Scientist: Let's begin with the target's surface. The target is a DUF3037 domain-containing protein, possibly one domain of it, and the binder is a 91-residue minibinder. Which part of the target does it cover?

Colleague: A mixed surface. Target helices supply Tyr64, Ala67, Ile71 and Trp93, a largely hydrophobic stretch with Arg92 beside it. Target loops add Gly79 to Pro86 on one side and Arg98 to Val101 on another, and Val18, Glu19 and Glu21 form an edge with negative charge. Three binder helices lie over this. In the starting design, binder Phe37 packs on target Ile82, Leu85 and Trp93, while binder Lys74 forms a salt bridge with target Glu21. Everything here, structures and outcomes alike, is a plausible prediction from a structural model, and none of it has been verified by experiment.

Scientist: These are the two sequences.

Target: MSDKFLYEYAVLRIVPRVEREEFINAGVVLYCPSRGFLSCCIELDPQRLRALCAETDPAEVQAYLDAFRQICVGNRQCGSPIAALPAASRFRWLTATRSTVLQTSRVHPGFCTDPGETLRMLFEQQVK
Starting binder: GRSEELSDEILAKLAKPLKKLKKLAKKLKEESSEEEFEEVEKLKSDILKRFEEEFKKVAKENGLSPKEYDYEKKKIKSRLEKQFFFIFINP

Co-folded model of the target and the binder:
């Protein structure tokens, strides 16, 4: 079998009114430690966001998503101390349970041969 | 409105530990280590515990119904966790 690598993923959720627990999917983050892979695909659909909550500040949502992306890639220049941590710690921080506008699903394990392709496939299935 | 007034009252009571959290996050940025990250996470947990205690007091003082209690707690906790998130983005 060529599918040899354990990975974990979570779906990014935008929850405009946390007390109502309603959300739209906005991305996928995937961690495959044996391949040194931690990456995310993010796309916020402005029409879905408006339909869910027209009062939402899109700049606030984008600030959360930008920060998520910078920590995920480990950009030390973004000013976050989390971005300097090892990939495992960054993934744990990114997927930790929070009551903020940006949340994730629970973490899902799987096996893949190509974590980049798996990330793209999950993004198409869960977000597009 | 009412939620914002309650939030301001509770956040004022948490101001000192939030300021300490911000200082630790800044120190972590300068001297990144997993040991100091764990210290920061412990303080965050302590602040959340204190939030629960302070919210209970404020809810009693303001006569919140059971429905209002759950609703307001969720909204105010979300504001607190937003502060946590952005402290670690740009301490």
């Amino acid at each position: 079998m060529s599918d040899k690598f354990l990975y974990e993923y979570a779906v990014l959720r935008i929850v405009p009114r946390v007390e109502r627990e309603e959300f739209i999917n906005a991305g996928v983050v995937l961690y495959c430690p044996s391949r040194g892979f931690l990456s995310c695909c993010i796309e916020l659909d402005p029409q879905r966001l408006r339909a869910l909550c027209a009062e939402t500040d899109p700049a606030e949502v984008q600030a959360y998503l930008d920060a998520f992306r910078q920590i995920c890639v480990g950009n030390r220049q973004c000013g976050s101390p989390i971005a300097a941590l090892p990939a495992a710690s960054r993934f744990r921080w990114l997927t930790a349970t929070r009551s903020t506008v940006l949340q994730t699903s629970r973490v899902h394990p799987g096996f893949c041969t190509d974590p980049g392709e798996t990330l793209r496939m999950l993004f198409e299935q869960q977000v597009k | 409105g009412r939620s914002e007034e309650l939030s301001d009252e509770i956040l004022a009571k948490l101001a000192k530990p939030l300021k300490k959290l911000k200082k630790l996050a800044k120190k972590l940025k300068e001297e990144s280590s997993e040991e100091e990250f764990e210290e920061v996470e412990k303080l965050k947990s302590d602040i959340l515990k204190r939030f629960e205690e302070e919210f209970k007091k404020v809810a009693k003082e303001n006569g919140l119904s059971p429905k209002e209690y759950d609703y307001e707690k969720k909204k105010i906790k979300s504001r607190l966790e937003k502060q946590f998130f952005f402290i670690f983005i740009n301490p």

The starting binder is the first reference. Take K74Q/I89Q, both in helix 3. How does that variant fare?

Colleague: Predicted binding is reduced, so the reference stays. Lys74 packs on target Glu19 and pairs with target Glu21; Gln74 keeps only the packing. Ile89 packs on target Ala67 and Ile71, and Gln89 loses both, though its backbone still hydrogen-bonds to the backbone of target Ser80. Binder Phe37 gains contacts with target Ser89 and Arg92. The lost charge pair and the lost hydrophobic packing are both plausible costs, and this variant can't separate them.

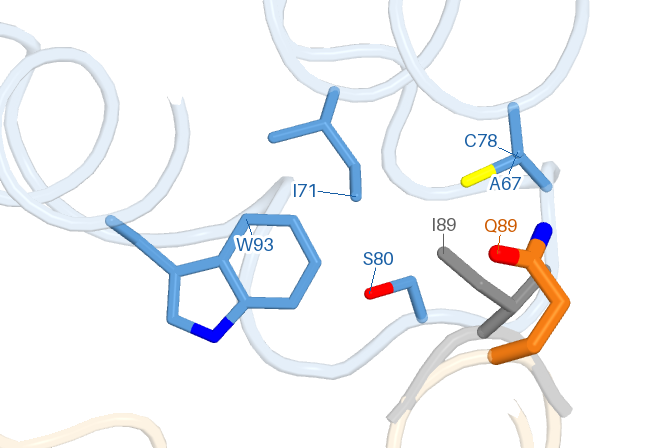
Close-up of I89Q, with the old side chain gray, the new one orange, and target residues including Ala67, Ile71, Ser80 and Trp93 in blue. Only one of the repeated predictions is pictured each time, with dashes for its possible hydrogen bonds; a bond that most other predictions lack is treated as absent in the text.

Scientist: Next, on the same reference, K74E/F85Y/P91L: two replacements in helix 3 and one in the tail after it.

Colleague: The modelled interface deteriorates badly, and the reference is kept. Glu74 packs on target Val18 and Glu19 and hydrogen-bonds to target Ser99, but the salt bridge with target Glu21 is gone. Tyr85 holds on to target Tyr64 and Trp93 while losing Ala67 and Arg98. Leu91 still packs on target Pro81, as Pro91 does. A likely contributor is K74E, which puts a negative charge beside target Glu19 and Glu21, but the three replacements aren't tested apart.

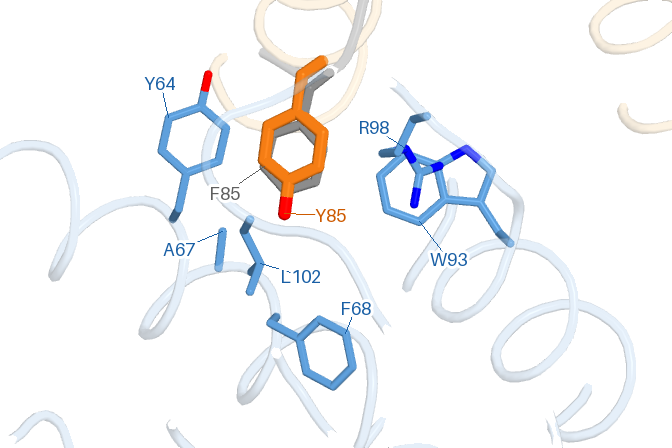
Close-up of F85Y, with target residues including Tyr64, Ala67, Trp93 and Arg98.

Scientist: And S78A/K82M, again in helix 3?

Colleague: Predicted binding is improved, and this variant becomes the reference. Ser78 packs on target Val18 and hydrogen-bonds to the backbone of target Ser99; Ala78 keeps the packing and drops the hydrogen bond. Lys82 gives up a salt bridge with target Glu60, and Met82 instead packs on target Tyr64, Thr100 and Val101. An uncharged side chain probably suits those neighbours better than lysine does. Which replacement matters more is not settled.

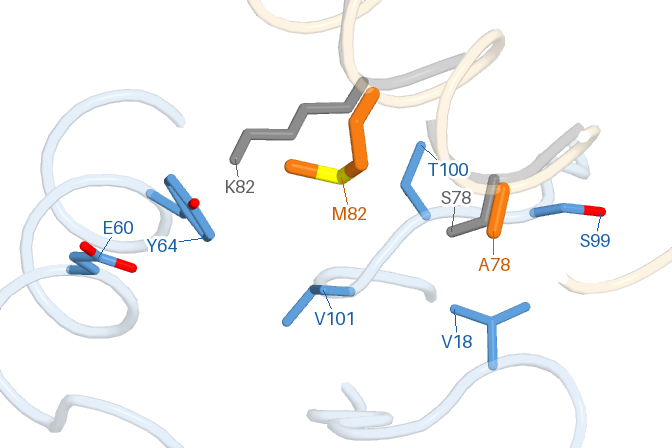
Close-up of K82M and S78A, with target Val18, Glu60, Tyr64, Ser99, Thr100 and Val101.

Scientist: On that new reference, consider E41M/F85I/F88V. Position 41 is in helix 2, the others in helix 3.

Colleague: This one falls far behind in the predictions, and the reference doesn't change. Met41 packs on target Trp93, which Glu41 hardly reaches. Ile85 leaves target Tyr64 and Trp93 for Arg98 and Thr100. Val88 still packs on target Ile82 and Trp93, but the backbone hydrogen bond that residue 88 makes to target Ser80 is lost. Valine is smaller than phenylalanine and probably fills less of the space at 88, though the blame can't be assigned firmly among three replacements.

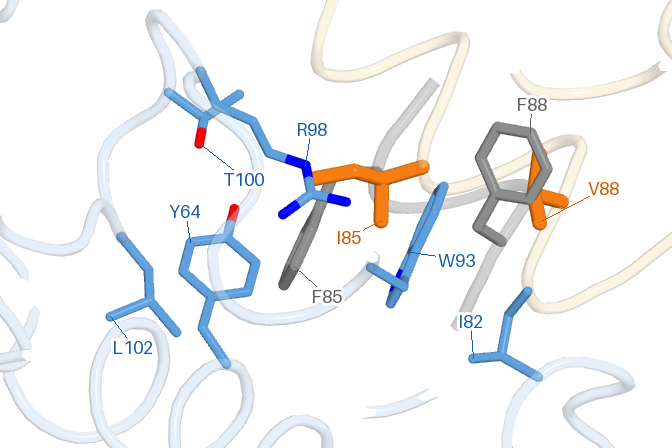
Close-up of F88V and F85I, with target residues including Tyr64, Ile82, Trp93, Arg98 and Thr100.

Scientist: What about F85I with a different partner, as E81Q/F85I?

Colleague: Predicted binding is greatly reduced, and the reference holds. In the reference, Glu81 packs on target Arg98 and Ser99 and hydrogen-bonds to the backbone of Ser99, while Phe85 packs on target Tyr64 and Trp93. The model can't place this variant reliably, so there are no new contacts to compare. Losing a negative charge next to target Arg98 may hurt, but that is only a guess.

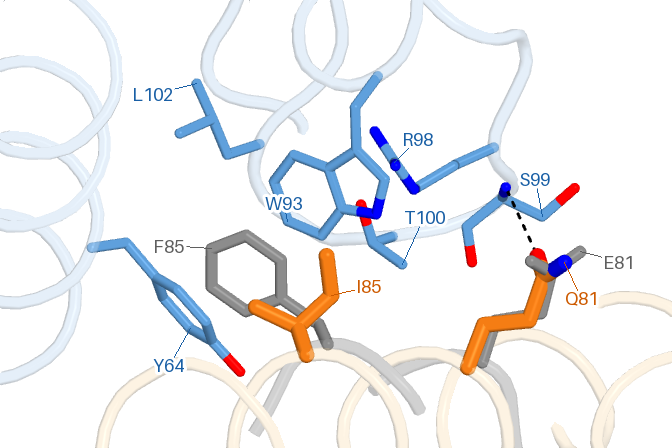
Close-up of E81Q and F85I, with target residues including Tyr64, Trp93, Arg98, Ser99 and Thr100.

Scientist: Then E41M/I89E, one replacement in helix 2 and one near the end of helix 3.

Colleague: The modelled interface improves, and this is the new reference. Met41 packs on target Arg92 and Trp93. Ile89 packs on target Ala67; Glu89 packs on Ile71 and Trp93 instead, hydrogen-bonds to Trp93 and forms a salt bridge with Arg98. Some contacts go elsewhere, such as binder Phe85 on target Trp93, while binder Lys44 gains Trp93. The opposite charges of Glu89 and target Arg98 are a likely part of the gain, with Met41 possibly sharing in it.

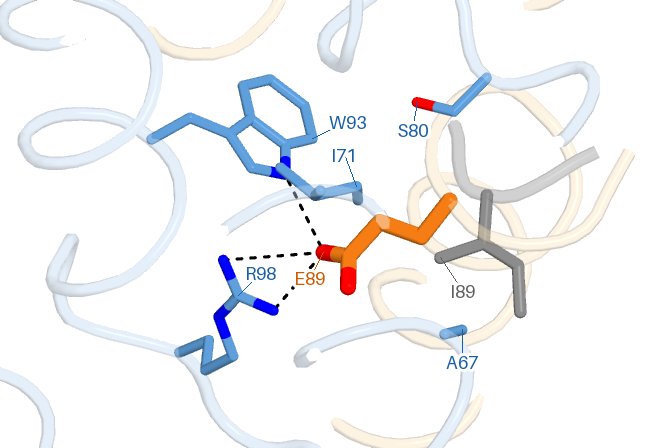
Close-up of I89E, with target Ala67, Ile71, Ser80, Trp93 and Arg98.

Scientist: With Glu89 and Met41 in place, what does M82Q/Q83K/F85I do? All three are in helix 3.

Colleague: Predicted binding is improved again, and the variant is carried forward as the reference. Met82 packs on target Tyr64 and Thr100; Gln82 keeps Thr100 and hydrogen-bonds to Tyr64. Residue 83 has no steady target contact before or after. Ile85 trades target Tyr64 and Ala67 for Thr100. The polar Gln82 probably suits Tyr64, but the contacts don't explain why F85I is tolerated here after appearing in two variants that fail.

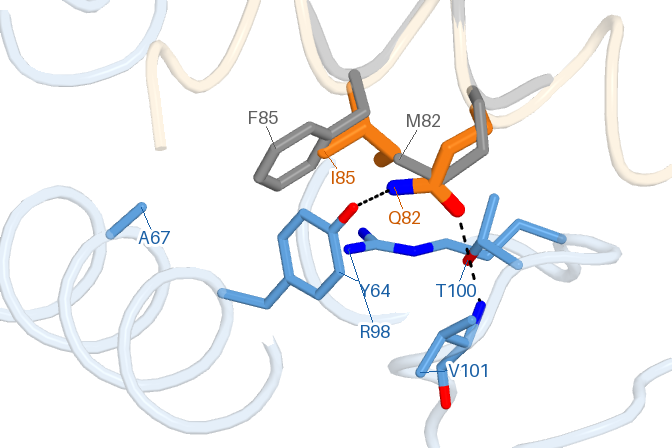
Close-up of M82Q and F85I, with target Tyr64, Ala67, Arg98, Thr100 and Val101.

Scientist: A78S/R79M puts serine back at 78 and changes its neighbour. What is the result?

Colleague: Predicted binding is essentially unchanged, so the reference stays as it is. Ser78 still packs on target Val18 and regains the hydrogen bond to the backbone of target Ser99. Residue 79 has no steady target contact either way, and binder Lys77 loses its packing on Ser99. The regained hydrogen bond brings no visible benefit, perhaps because that lost packing offsets it.

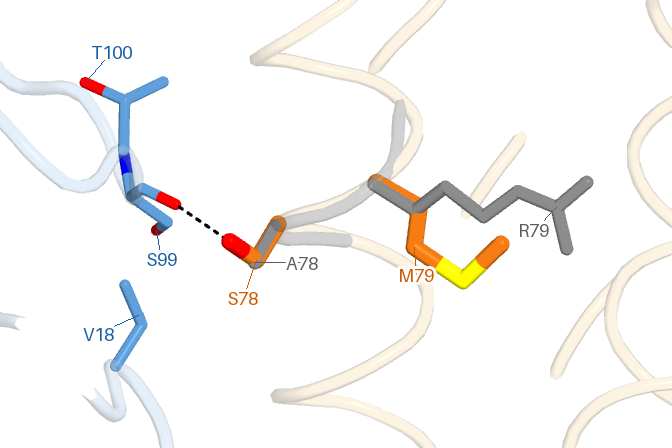
Close-up of A78S and R79M, with target Val18, Ser99 and Thr100.

Scientist: Now A78S paired with E89V.

Colleague: The modelled interface deteriorates severely, and the reference is retained. Ser78 behaves as it does in the previous variant. Glu89 packs on target Ile71, hydrogen-bonds to Trp93 and pairs with Arg98; Val89 has only marginal contacts in that area. Binder Met41 and Lys44 also come off target Trp93, and Lys44 ends up near Arg98, which has the same charge. Since A78S is close to neutral in other company, E89V is the main suspect, probably because valine can't replace the charge pair.

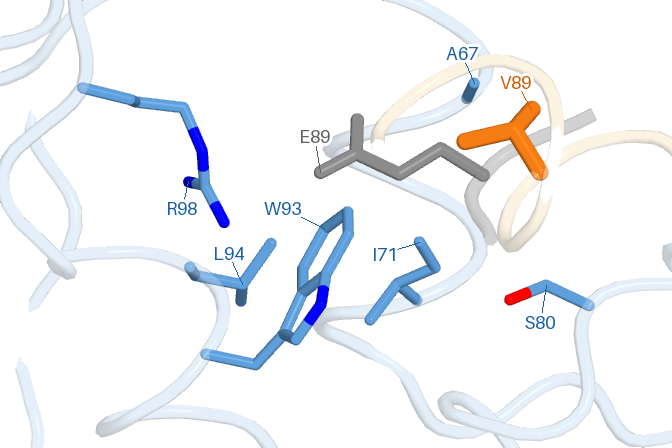
Close-up of E89V, with target residues including Ala67, Ile71, Ser80, Trp93 and Arg98.

Scientist: Over to helix 2, with F37M/E38A.

Colleague: Predicted binding drops a long way, and the reference remains. Phe37 packs on target Ile82, Leu85, Ser89, Arg92 and Trp93; Met37 keeps Ile82, Leu85 and Trp93 only. Glu38 has a salt bridge with target Arg92, and Ala38 has no steady contact. Losing that charge pair is a reasonable explanation, but F37M could be just as responsible.

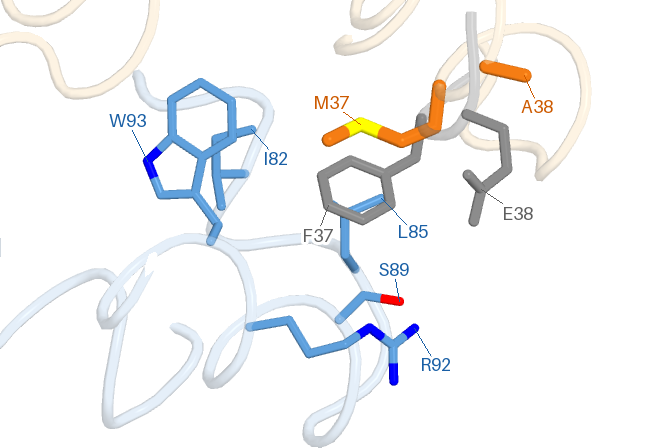
Close-up of F37M and E38A, with target Ile82, Leu85, Ser89, Arg92 and Trp93.

Scientist: And E38G/E81I, which touches two glutamates?

Colleague: Much worse in the predictions, with no change of reference. Gly38 leaves target Arg92 without its partner. Ile81 still packs on target Arg98 and Ser99, as Glu81 does, but loses the hydrogen bonds to Ser99 and its backbone. Binder Lys29 also loses its packing on target Gly79 and Pro81. Removing two negative charges from a region containing target Arg92 and Arg98 probably costs something, though the share of each is unknown.

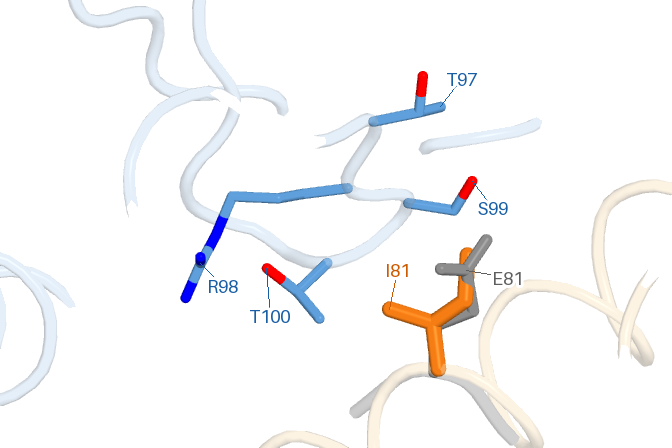
Close-up of E81I, with target Thr97, Arg98, Ser99 and Thr100.

Scientist: Does an aromatic at 89 work? The variant is F37L/E89F.

Colleague: Predicted binding is strongly reduced, and the reference stands. Phe89 packs on target Ala67, Ile71 and Ser80, but the hydrogen bond to Trp93 and the salt bridge with Arg98 are gone. Leu37 keeps only target Leu85 and Ser89 of the five residues Phe37 packs on. Phe89's added hydrophobic packing apparently doesn't make up for these losses, which come from both positions.

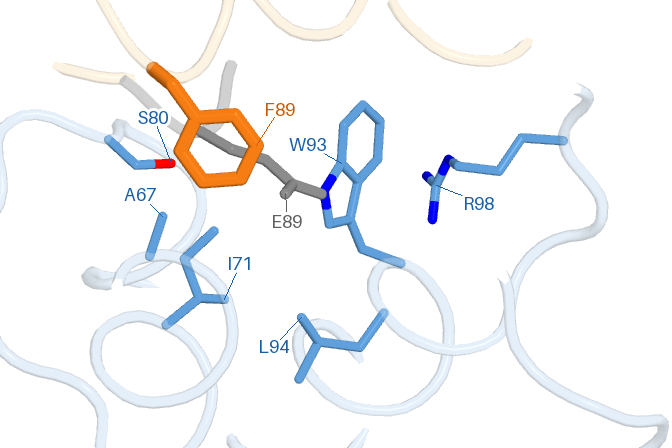
Close-up of E89F, with target residues including Ala67, Ile71, Ser80, Trp93 and Arg98.

Scientist: Aspartate keeps the charge at 89. How does E38L/M41F/E89D come out?

Colleague: The modelled interface again deteriorates by a wide margin, and the reference is unchanged. Asp89 still packs on target Ile71 and hydrogen-bonds to Trp93, but its salt bridge with Arg98 is lost. Leu38 has only marginal contact with target Arg92, where Glu38 pairs with it. Phe41 keeps target Trp93 and adds Arg92. The loss of two charge pairs is the likeliest problem, and the data don't rank the three replacements.

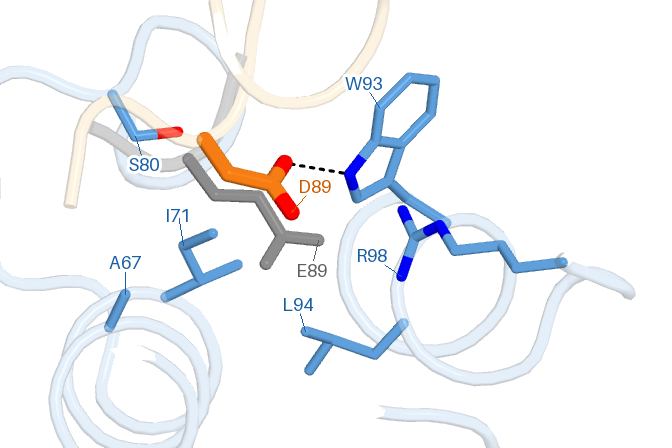
Close-up of E89D, with target residues including Ala67, Ile71, Ser80, Trp93 and Arg98.

Scientist: A25L/Y71E/K75E moves to helix 1 and the early part of helix 3.

Colleague: A large loss in predicted binding, so the reference is kept. Leu25 packs on target Pro81, which Ala25 hardly reaches. At the other edge, Tyr71 and Lys75 both pack on target Glu19; Glu71 has no steady contact and Glu75 only a marginal one. Two new negative charges near Glu19 probably repel it. A25L can't be cleared or blamed from this variant.

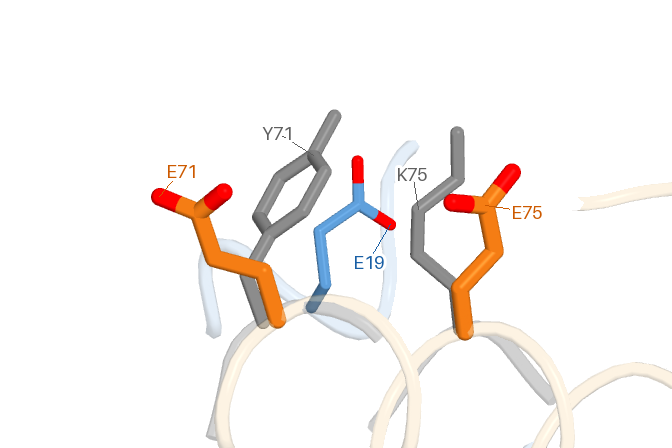
Close-up of K75E and Y71E, with target Glu19.

Scientist: Aspartate once more, as F37V/E89D?

Colleague: Predicted binding is far lower, and the reference doesn't move. This time Asp89 keeps every contact of Glu89: packing on target Ile71, the hydrogen bond to Trp93 and the salt bridge with Arg98. Val37 keeps only target Leu85. That points toward F37V, probably because valine is too small to cover what phenylalanine covers, but E89D isn't tested alone.

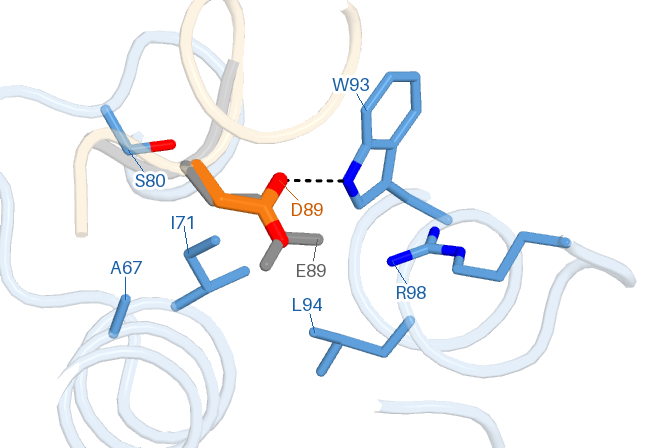
Close-up of E89D, here from the variant with F37V, with target residues including Ala67, Ile71, Ser80, Trp93 and Arg98.

Scientist: E34I/Y71H/E89N spreads across helices 2 and 3. What happens?

Colleague: The modelled interface is much poorer, and the reference stays. Ile34 still packs on target Pro86 but loses Glu34's hydrogen bond to Ser89. His71 packs on target Glu19, as Tyr71 does. Asn89 has only marginal contact with target Gly79 and Ser80, so Ile71, Trp93 and Arg98 all lose their partner at 89. Asparagine has no charge to offer Arg98, which is a probable cost, though E34I may add to it.

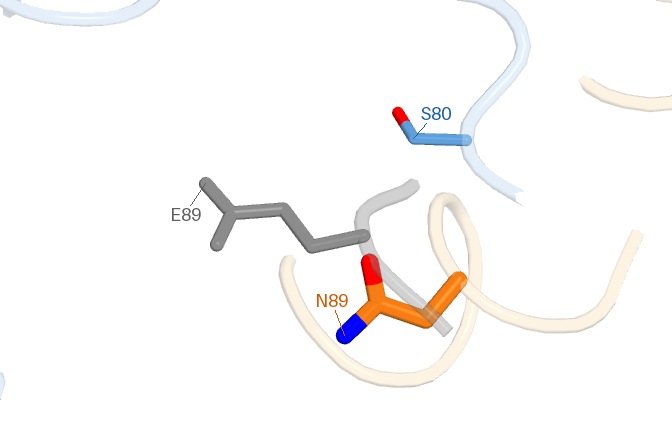
Close-up of E89N, with the old binder laid onto the new pose and target Ser80 drawn.

Scientist: And proline at 37, in F37P/I87M?

Colleague: Predicted binding is far worse, with the reference retained. The model gives no trustworthy placement, so only the old contacts can be described: Phe37 has its five target neighbours, and Ile87 just grazes target Pro81. Proline generally disrupts the middle of a helix and brings none of phenylalanine's aromatic bulk, so F37P is the more likely culprit.

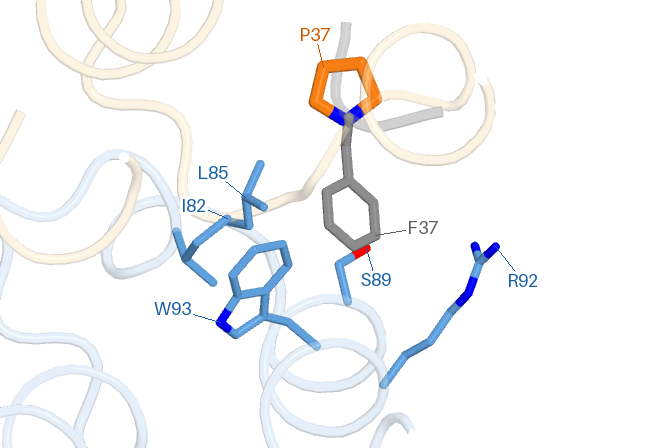
Close-up of F37P, with the variant laid onto the earlier design's pose and target Ile82, Leu85, Ser89, Arg92 and Trp93 drawn.

Scientist: L28K/E34D/E89K changes one residue at the end of each helix region. How does it do?

Colleague: Very poorly in the predictions, and the reference is unaltered. Again the binder can't be placed with confidence. What is at stake is Leu28 packing on target Pro81 and Leu85, Glu34 packing on Pro86 and hydrogen-bonding to Ser89, and Glu89's contacts with Ile71, Trp93 and Arg98. Lysine at 89 would face Arg98 with a like charge, a likely problem, but all three replacements remain under suspicion.

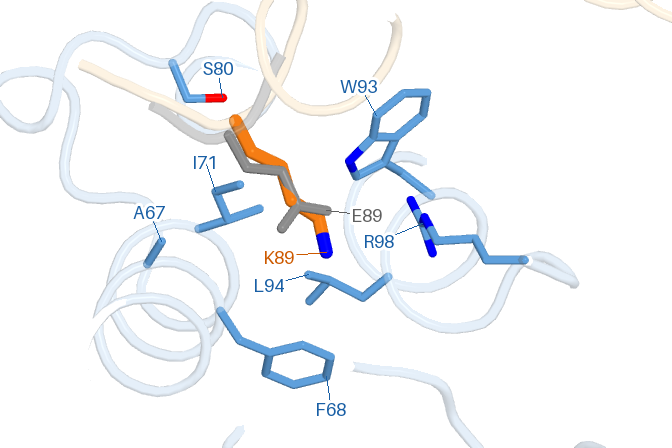
Close-up of E89K, with target residues including Ala67, Ile71, Ser80, Trp93 and Arg98.

Scientist: E34T/F86Q/F88H swaps two aromatics in helix 3 for polar residues, plus one change in helix 2.

Colleague: Predicted binding is greatly reduced, and the reference is kept. No dependable pose emerges here either. In the reference, Phe86 packs on target Tyr64, and Phe88 packs on Pro81, Ile82 and Trp93 while its backbone hydrogen-bonds to Ser80. More polar side chains probably suit those hydrophobic neighbours less well, but E34T also puts the hydrogen bond to Ser89 at risk.

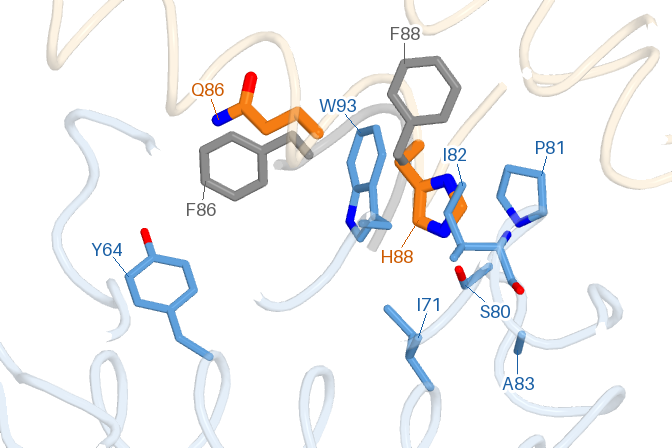
Close-up of F88H and F86Q, with the variant laid onto the earlier design's pose and target residues including Tyr64, Ser80, Pro81, Ile82 and Trp93 drawn.

Scientist: So which design is best overall?

Colleague: The current reference, which is the last one tested. It carries E41M, S78A, K82Q, Q83K, F85I and I89E relative to the starting binder, and its predicted binding is far better than the start's.

Best design: GRSEELSDEILAKLAKPLKKLKKLAKKLKEESSEEEFEEVMKLKSDILKRFEEEFKKVAKENGLSPKEYDYEKKKIKARLEQKFIFIFENP

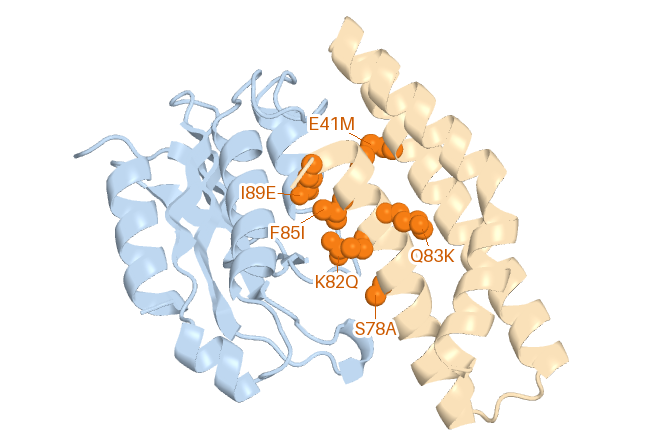
The whole final complex, with the target pale blue, the binder pale orange, and the side chains that differ from the start shown as orange spheres.

Scientist: What does this target want from a binder, then?

Colleague: The predictions favor a large aromatic at 37, against target Ile82, Leu85, Ser89, Arg92 and Trp93; methionine, leucine, valine and proline all appear there only in failing variants. They also favor phenylalanine at 86 and 88, and leucine at 28 against target Pro81 and Leu85, though those rest on fewer, mixed tests.

Scientist: And the charged positions?

Colleague: Glutamate at 89 is favored, facing target Trp93 and Arg98. Glutamine, valine, phenylalanine, asparagine and lysine all sit in losing variants, and so does aspartate, although its case is clouded by its partners. Glutamates at 38, 81 and 34 also look worth keeping, for target Arg92, Ser99 and Ser89 respectively. On the opposite edge, Lys74 and Lys75 suit target Glu19 and Glu21, and Tyr71 packs there too.

Scientist: Where is there more freedom?

Colleague: At 78, alanine and serine look nearly equivalent. At 82, uncharged methionine and then glutamine appear in improving variants. Isoleucine at 85 depends on its surroundings, and methionine at 41 succeeds in one combination and fails in another.

Scientist: What should be avoided?

Colleague: Negative charge near target Glu19 and Glu21, positive charge at 89 near target Arg98, and small or polar stand-ins for the aromatics over target Trp93 and the Pro81 to Leu85 loop. Most replacements are tested in groups, so these are leanings of the model, best checked one at a time.